The target is a phosphopantetheine attachment site protein from Selenomonadaceae, possibly a single domain of a larger chain. The site is a largely helical surface that mixes charged and aromatic side chains, and the binder is an antibody Fv.

Target sequence: MDSYKEKVKELIHDIEEYEDFEDDTDLLQKGIMKSLCFMYVVTELEHEYGFTFPEDELDIKNFDTVEHIAKLVKSLVDSK

Starting design: VH: EVQLQQSGPELVKPGASVKMSCKASGYSSTSRVMHWVKQKPGQGLEWIGYINTYTGDTKYNEKFKGKATLTSDKSSSTAYMELSSLTSEDSAVYYCARLSIKNYWGQGTLVTVSA VL: DIVMTQSPATLSVTPGDRVSLSCRASQSIGNLLHWYRQKSHESPRLLIKYASRPASGIPSRFSGSGSGSDFTLSINSVEPEDVGVYYCQNYRIGNTTFGSGTKLEIK

Modelled complex:
């Protein structure tokens, strides 16, 4: 779990370099998780972990916190 | 810095099989996916597939199902590709690669299939 | 599968020329396109990621543009070291495909 969270934070910081947040910070409300960051994070997670997000999971509302994103990635990796 | 070291060239006969290796060293702890790419002499790049080196899960280009088999040994940080039932069409350089934005390629393994 | 079509197949130029290389995807891929250069007897090298973002250490003469299905790699002043074959790549994880390549030569 912690490695997933660290990767998610790294990817968000690739786009939002100076933002500071916690694992449970609402990234949508703070304006950190916008469309550019969302598409980047989705794409790079797929390449890093070797899966494709199902279309019903490709909703920016599911990317509201580092913790939720990390849990979603772990779930998709584990379901193989 | 990640380095991908591939096994040496292979000269093999039609109908045989060959297994090549790709050993990762340096910083590679975040990426779990290793891709394989074929390049026939003087021709373009052709994606074969990938392996998740943690889970062993694979994804193949349909063209290479039954031709290529991808495996890995997590403890040695080594990915393998086996090519079966070799023909002259399999003569090529084969690359392993990390194809994320941290992009790294091995040096390639030359396979020559000759009677 | 998504087919990546590159043109021209060969481009012969003089050092200092401004050149453009075309890549077309058979379906929209958004900005999920990478450009590589492969020199003779070497592995491919990433030049441009996400259609327009230079990779680390890439000279500023290289730039990329386009989105959807039509993409361009530009070299604003070709140098002799730029000789090689240029490939575009569909960056989707499960459907990665490469274009046929554009060979760049010096006259």
């Amino acid at each position: 779990m912690d490695s997933y969270k660290e990767k998610v934070k790294e990817l968000i910081h690739d786009i939002e370099e100076y933002e500071d947040f916690e694992d449970d910070t609402d990234l949508l409300q703070k304006g950190i998780m916008k469309s550019l960051c969302f598409m980047y994070v989705v794409t790079e997670l797929e390449h890093e972990y070797g899966f494709t997000f199902p279309e019903d999971e490709l909703d920016i509302k599911n990317f509201d916190t580092v913790e939720h994103i990390a849990k979603l990635v772990k779930s998709l990796v584990d379901s193989k | 810095e990640v380095q991908l070291q591939q096994s040496g060239p292979e000269l093999v006969k039609p109908g045989a099989s060959v297994k090549m290796s790709c050993k990762a060293s340096g910083y590679s702890s975040t990426s779990r996916v290793m891709h394989w790419v074929k390049q026939k002499p003087g021709q373009g790049l052709e994606w074969i597939g990938y392996i998740n080196t943690y889970t062993g899960d694979t994804k193949y280009n349909e063209k290479f199902k039954g031709k290529a088999t991808l495996t890995s040994d997590k403890s040695s940080s080594t990915a393998y590709m086996e090519l079966s039932s070799l023909t002259s069409e399999d003569s090529a350089v084969y690359y392993c690669a990390r194809l994320s934005i941290k992009n790294y390629w091995g040096q390639g393994t030359l396979v020559t299939v000759s009677a | 599968d998504i087919v990546m079509t590159q043109s021209p197949a060969t481009l012969s130029v003089t050092p200092g020329d401004r050149v453009s290389l075309s890549c077309r995807a058979s379906q929209s891929i958004g900005n999920l396109l990478h450009w590589y250069r492969q020199k003779s007897h070497e592995s491919p090298r990433l030049l441009i990621k996400y259609a327009s973002r230079p990779a680390s250490g890439i000279p500023s003469r290289f730039s990329g543009s386009g989105s959807g299905s039509d993409f361009t790699l530009s070299i604003n002043s070709v140098e002799p070291e730029d000789v090689g074959v240029y490939y575009c790549q569909n960056y989707r994880i499960g459907n990665t495909t490469f274009g046929s390549g554009t060979k760049l030569e010096i006259k």

All structures and binding effects here come from computation, not measurement. Binder residues carry H: for the heavy chain or L: for the light, numbered sequentially along each chain; unprefixed residues belong to the target.

At the start, L:Y50 and L:Y91 sit against the target helix spanning Y40 to H47, while the first two heavy-chain loops meet E48, Y49 and K80. Each variant is made from the baseline, the best design so far, and compared with it.

## Variant 1: L:91

In terms of predicted binding to the target, Y to T at position L:91 makes the binder far inferior to the baseline. This CDR-L3 tyrosine rests against T43, E44 and H47 and hydrogen-bonds to the last two. Threonine is probably too short to span that patch, and no reliable pose emerges.

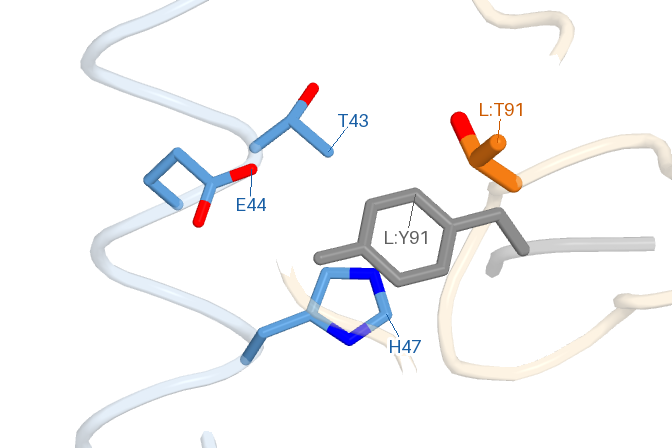
Y to T at position L:91, with the old side chain gray, the new one orange, and target residues T43, E44 and H47 blue. Each close-up shows one of several predicted models, with close polar atoms joined by dashes; some don't hold up in repeat predictions, and the text doesn't count them.

## Variant 2: H:29

The variant with S to F at position H:29 is predicted to bind less strongly. The serine, in CDR-H1, has no lasting target contact, and the variant's placement is uncertain, so contacts do not explain the loss.

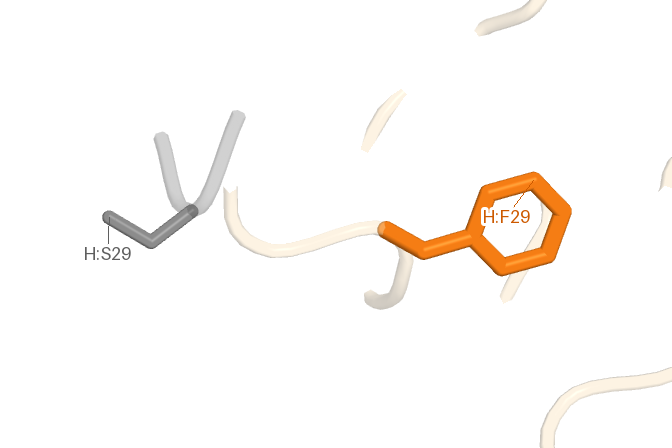
S to F at position H:29, overlaid on the baseline pose, with no target residue near enough to draw.

## Variant 3: H:101

According to the structural model, I to R at position H:101 increases predicted binding. In CDR-H3, isoleucine lies against Y40 and E44. Arginine instead forms salt bridges with E10 and D14, plus a backbone hydrogen bond to E44; its long, positive side chain appears to suit this acidic patch. Elsewhere, H:Y27 gains a hydrogen bond to K7, and H:S100 meets H47. This becomes the baseline.

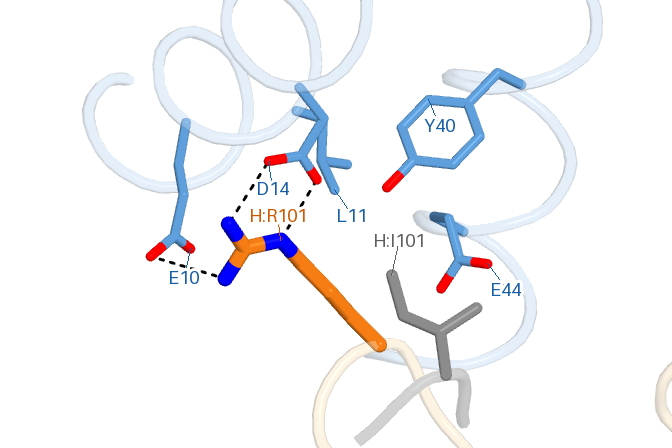
I to R at position H:101, with target residues E10, L11, D14, Y40 and E44.

## Variant 4: H:99

Swapping L to K at position H:99 is expected to give a much poorer binder. Either residue only grazes H47 from CDR-H3, but CDR-H1 shifts, gaining hydrogen bonds to E48 while losing contacts with Y4, K7 and Y49. Leucine may help hold that neighboring loop in place.

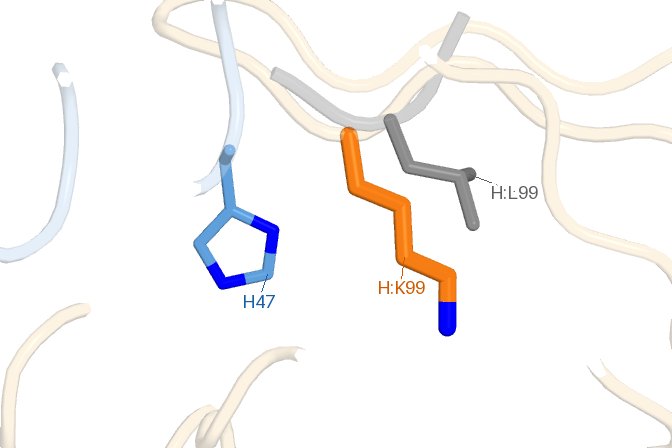
L to K at position H:99, beside target residue H47.

## Variant 5: H:33 and H:50

The variant with V to Y at position H:33 and Y to L at position H:50 is predicted to bind far less strongly. In the baseline, H:V33 nestles against Y49, and H:Y50 in CDR-H2 hydrogen-bonds to the backbone of G50. The variant cannot be placed confidently. Crowding by the new ring or loss of the old hydroxyl could be responsible.

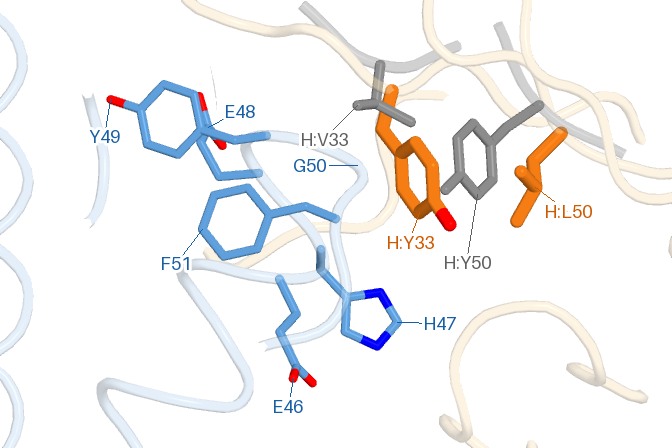
V to Y at position H:33 and Y to L at position H:50, with target residues E46 through F51.

## Variant 6: H:32 and L:93

Combining R to K at position H:32 with I to S at position L:93 decreases modelled binding. H:R32 contacts Y4 and Y49, whereas lysine only brushes E48. H:Y27 also loses its bond to K7. Serine at L:93 adds a hydrogen bond to E46 but gives up isoleucine's packing against H47. Neither swap can be blamed alone.

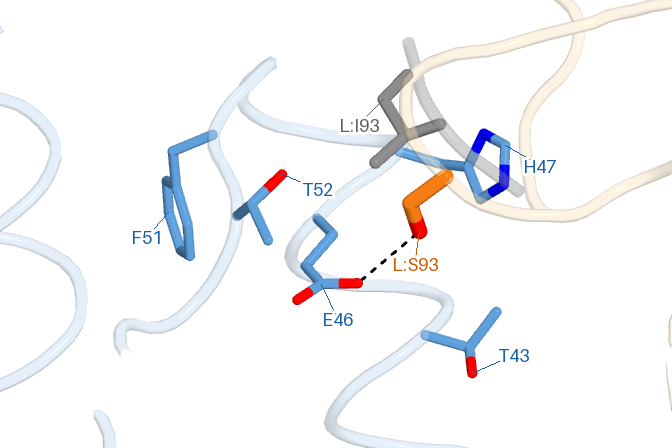
I to S at position L:93, with target residues including E46 and H47.

## Variant 7: L:50

Changing Y to G at position L:50 leaves computed binding far below the baseline. This CDR-L2 ring covers Y40, T43 and E44 and hydrogen-bonds to E44. Glycine has no side chain to do either job, which likely explains why no dependable pose is found.

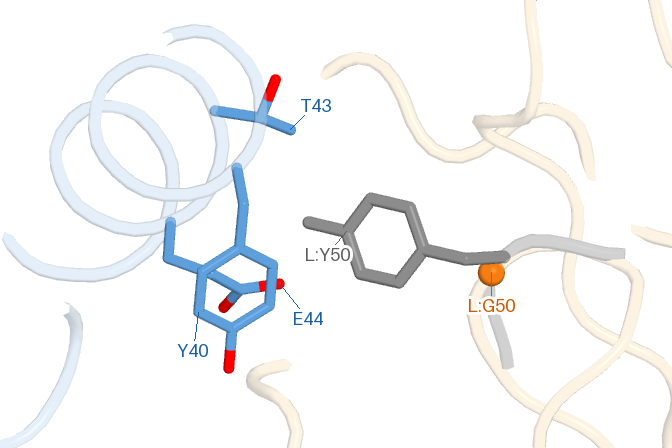
Y to G at position L:50, overlaid on the baseline pose, with target residues Y40, T43 and E44.

## Variant 8: H:32 and L:92

The variant with R to Y at position H:32 and R to K at position L:92 is expected to bind more strongly. The swapped residues offer little explanation: H:Y32 drops the Y4 and Y49 contacts and only skims E48, while L:92 grazes H47 as before. The benefit may be indirect, as H:S100 now packs against E48 and H:R101 shifts its packing from D14 to L11, keeping both salt bridges. Although H:Y27 loses its bond to K7, this becomes the baseline.

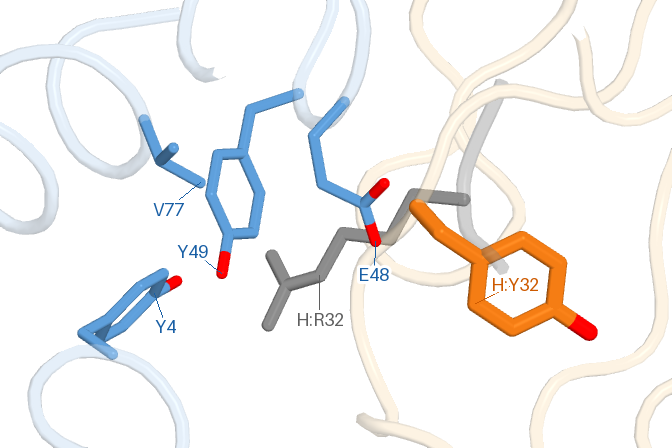
R to Y at position H:32, with target residues Y4, E48, Y49 and V77.

## Variant 9: H:52 and H:101

According to the model, N to G at position H:52 with R to Q at position H:101 sharply decreases predicted binding. The asparagine's hydrogen bond to the Y49 backbone disappears, as do the arginine's salt bridges. Perhaps for lack of these anchors, the binder adopts a different pose, with H:Q101 against E46 and T52.

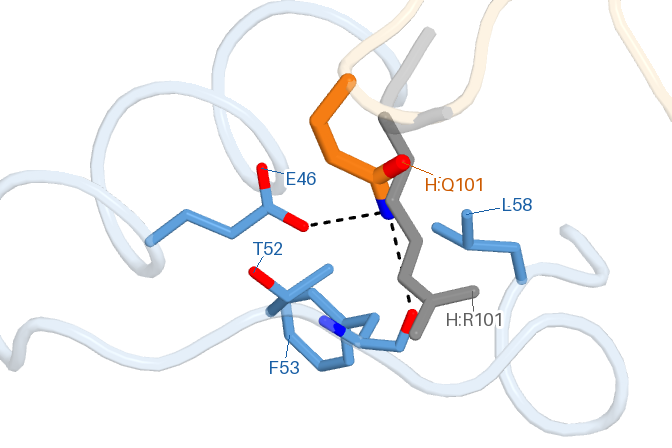
R to Q at position H:101, with the old binder overlaid on the new pose near target residues E46, T52, F53 and L58.

## Variant 10: L:93

For predicted target binding, I to F at position L:93 puts the binder roughly on par with the baseline. The ring keeps E46 and H47 and also reaches G50 and F51. Elsewhere, H:T30 meets S3, but H:D57 stops packing against K80. Extra contact need not bring a gain, and isoleucine stays.

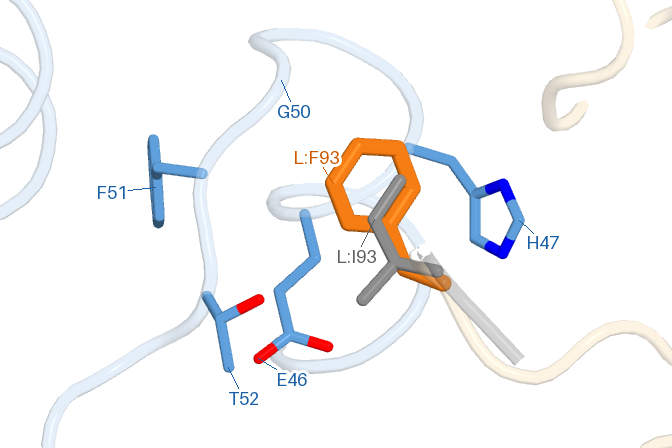
I to F at position L:93, with target residues E46, H47, G50, F51 and T52.

## Variant 11: L:53

The variant with R to T at position L:53 is predicted to bind about as strongly. Arginine leans on Y40 from CDR-L2, while threonine makes no stable contact, suggesting that this packing is dispensable. The baseline is unchanged.

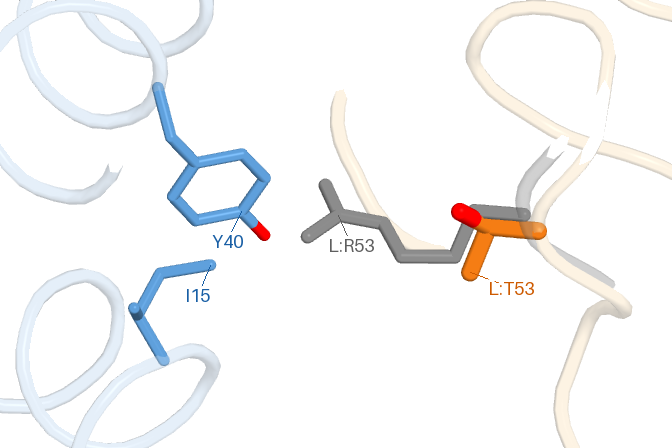
R to T at position L:53, with target residues I15 and Y40.

## Variant 12: H:33 and H:52

With V to Y at position H:33 and N to L at position H:52, modelled binding falls steeply. Valine fits against E48 and Y49, bonding backbone to backbone with E48, and asparagine bonds to the Y49 backbone. The variant has no trustworthy pose. Tyrosine may be too bulky, and leucine's side chain cannot hydrogen-bond, but their effects are not separated.

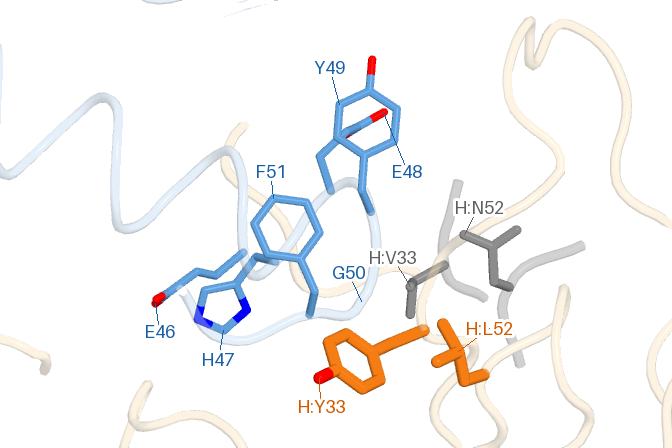
V to Y at position H:33 and N to L at position H:52, with target residues E46 through F51.

## Variant 13: H:101

Reverting R to I at position H:101 is expected to make the binder inferior to the baseline. Isoleucine keeps the backbone bond to E44 but cannot pair with E10 or D14, and H:S100 loses its packing on H47 and E48. H:K102 picks up a salt bridge to E10, apparently without making up the difference.

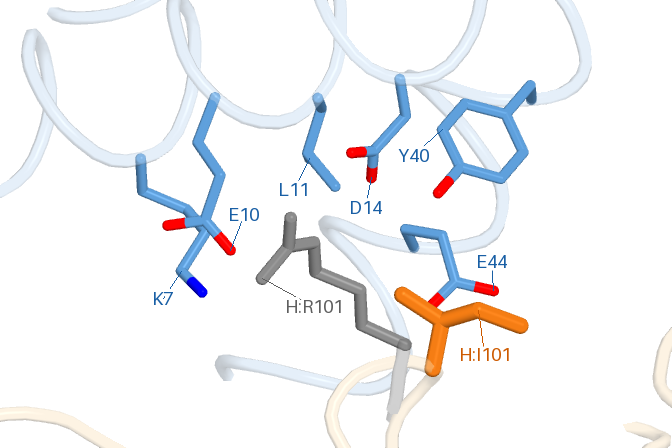
R to I at position H:101, with target residues including E10, L11, D14 and E44.

## Variant 14: L:50 and L:53

The variant with Y to N at position L:50 and R to E at position L:53 is predicted to bind much less strongly. Both original residues touch Y40, and the tyrosine also engages T43 and E44. No convincing pose remains. Losing the ring is a plausible cause, given variant 7, though added negative charge near an acidic surface may contribute.

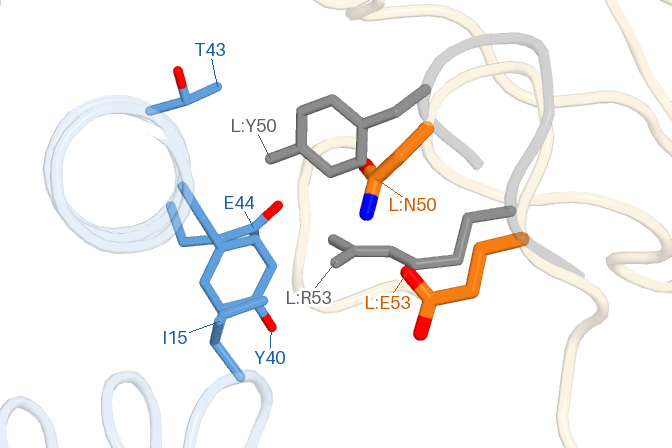
Y to N at position L:50 and R to E at position L:53, overlaid on the baseline pose, with target residues I15, Y40, T43 and E44.

## Variant 15: H:101 and L:32

The model predicts that R to Y at position H:101 with L to S at position L:32 greatly decreases binding. Tyrosine lies against E10, L11 and D14 but forms no salt bridges, although L:K49 gains one to D14. In CDR-L1, serine loses a faint contact with T43. Packing seems a poor substitute for charge at H:101, but either swap may matter.

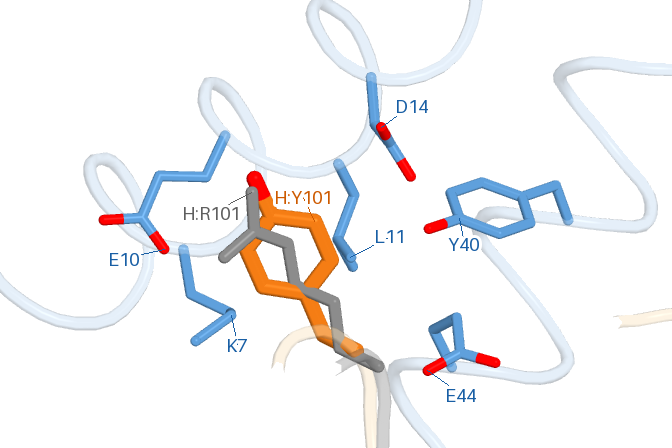
R to Y at position H:101, with target residues including E10, L11, D14 and E44.

## Variant 16: H:55 and L:94

Together, T to N at position H:55 and G to T at position L:94 are expected to make the binder superior to the baseline. In CDR-H2, threonine scarcely reaches V77, whereas asparagine hydrogen-bonds to its backbone and rests against K80. That may explain the gain, though L:94, without steady target contact in either form, could help by shaping its loop. Both swaps enter the baseline.

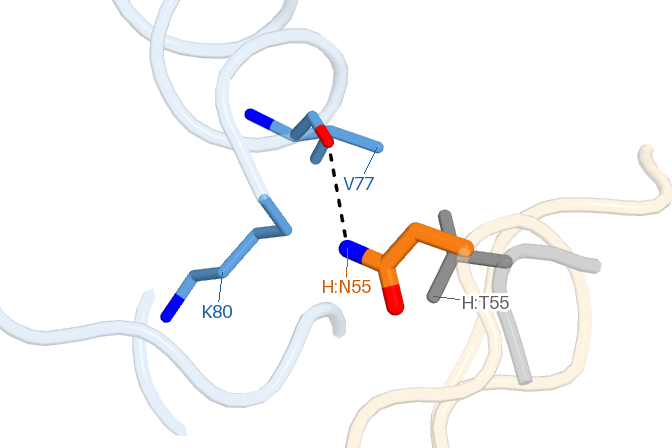
T to N at position H:55, with target residues V77 and K80.

## Variant 17: H:33 and L:49

The variant with V to N at position H:33 and K to L at position L:49 is predicted to bind far less strongly. Asparagine keeps the E48 backbone bond and adds one to the H47 backbone, but trades packing on E48 and Y49 for G50. Framework position L:49 has no steady contact either way. H:R101 now sits near the like-charged K7, and H:S100 loses its packing on H47. Lost packing and repulsion may outweigh the new bond.

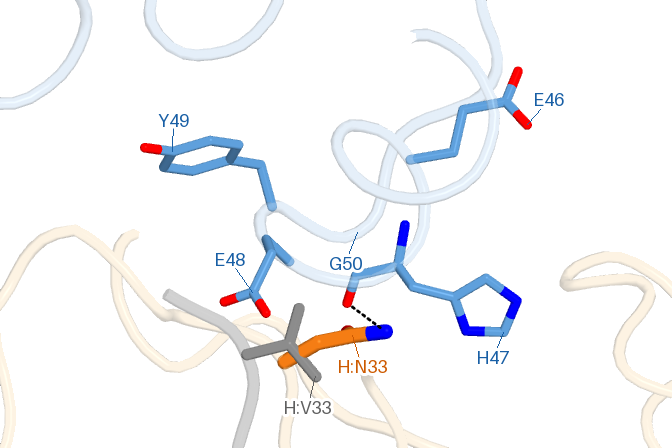
V to N at position H:33, with target residues E46 through G50.

## What the predictions favor

The best design overall is variant 16, predicted to bind far better than the start. It carries H:R101 from variant 3, H:Y32 and L:K92 from variant 8, and its own H:N55 and L:T94.

Final design: VH: EVQLQQSGPELVKPGASVKMSCKASGYSSTSYVMHWVKQKPGQGLEWIGYINTYNGDTKYNEKFKGKATLTSDKSSSTAYMELSSLTSEDSAVYYCARLSRKNYWGQGTLVTVSA VL: DIVMTQSPATLSVTPGDRVSLSCRASQSIGNLLHWYRQKSHESPRLLIKYASRPASGIPSRFSGSGSGSDFTLSINSVEPEDVGVYYCQNYKITNTTFGSGTKLEIK

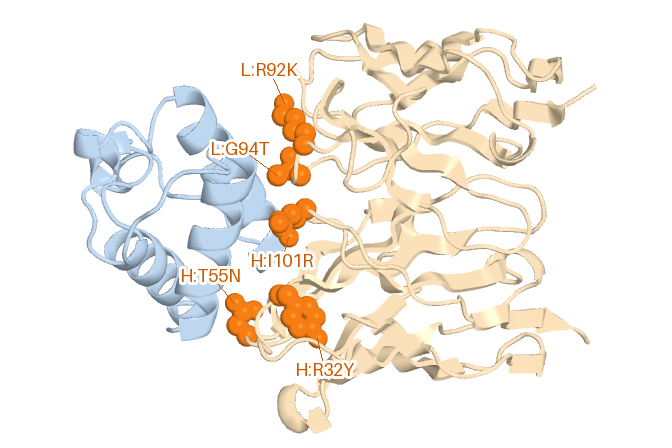
The final complex, with the target pale blue, the binder pale orange, and side chains that differ from the start as orange spheres.

The predictions favor tyrosines at L:50 and L:91, covering the helix from Y40 to H47 and hydrogen-bonding to E44, and a long, positive side chain at H:101 to pair with E10 and D14. Single swaps support all three. Paired swaps suggest, less firmly, a small hydrophobic residue at H:33 against E48 and Y49, and hydrogen-bonding side chains at H:52 and H:55 for the backbones of Y49 and V77.

There is some freedom at the edges, where L:93 accepts isoleucine or phenylalanine and L:53 accepts arginine or threonine. The predictions argue against shrinking the two light-chain tyrosines or removing the charge at H:101. They also disfavor lysine at H:99 and phenylalanine at H:29, so a position with little target contact is not automatically safe to change.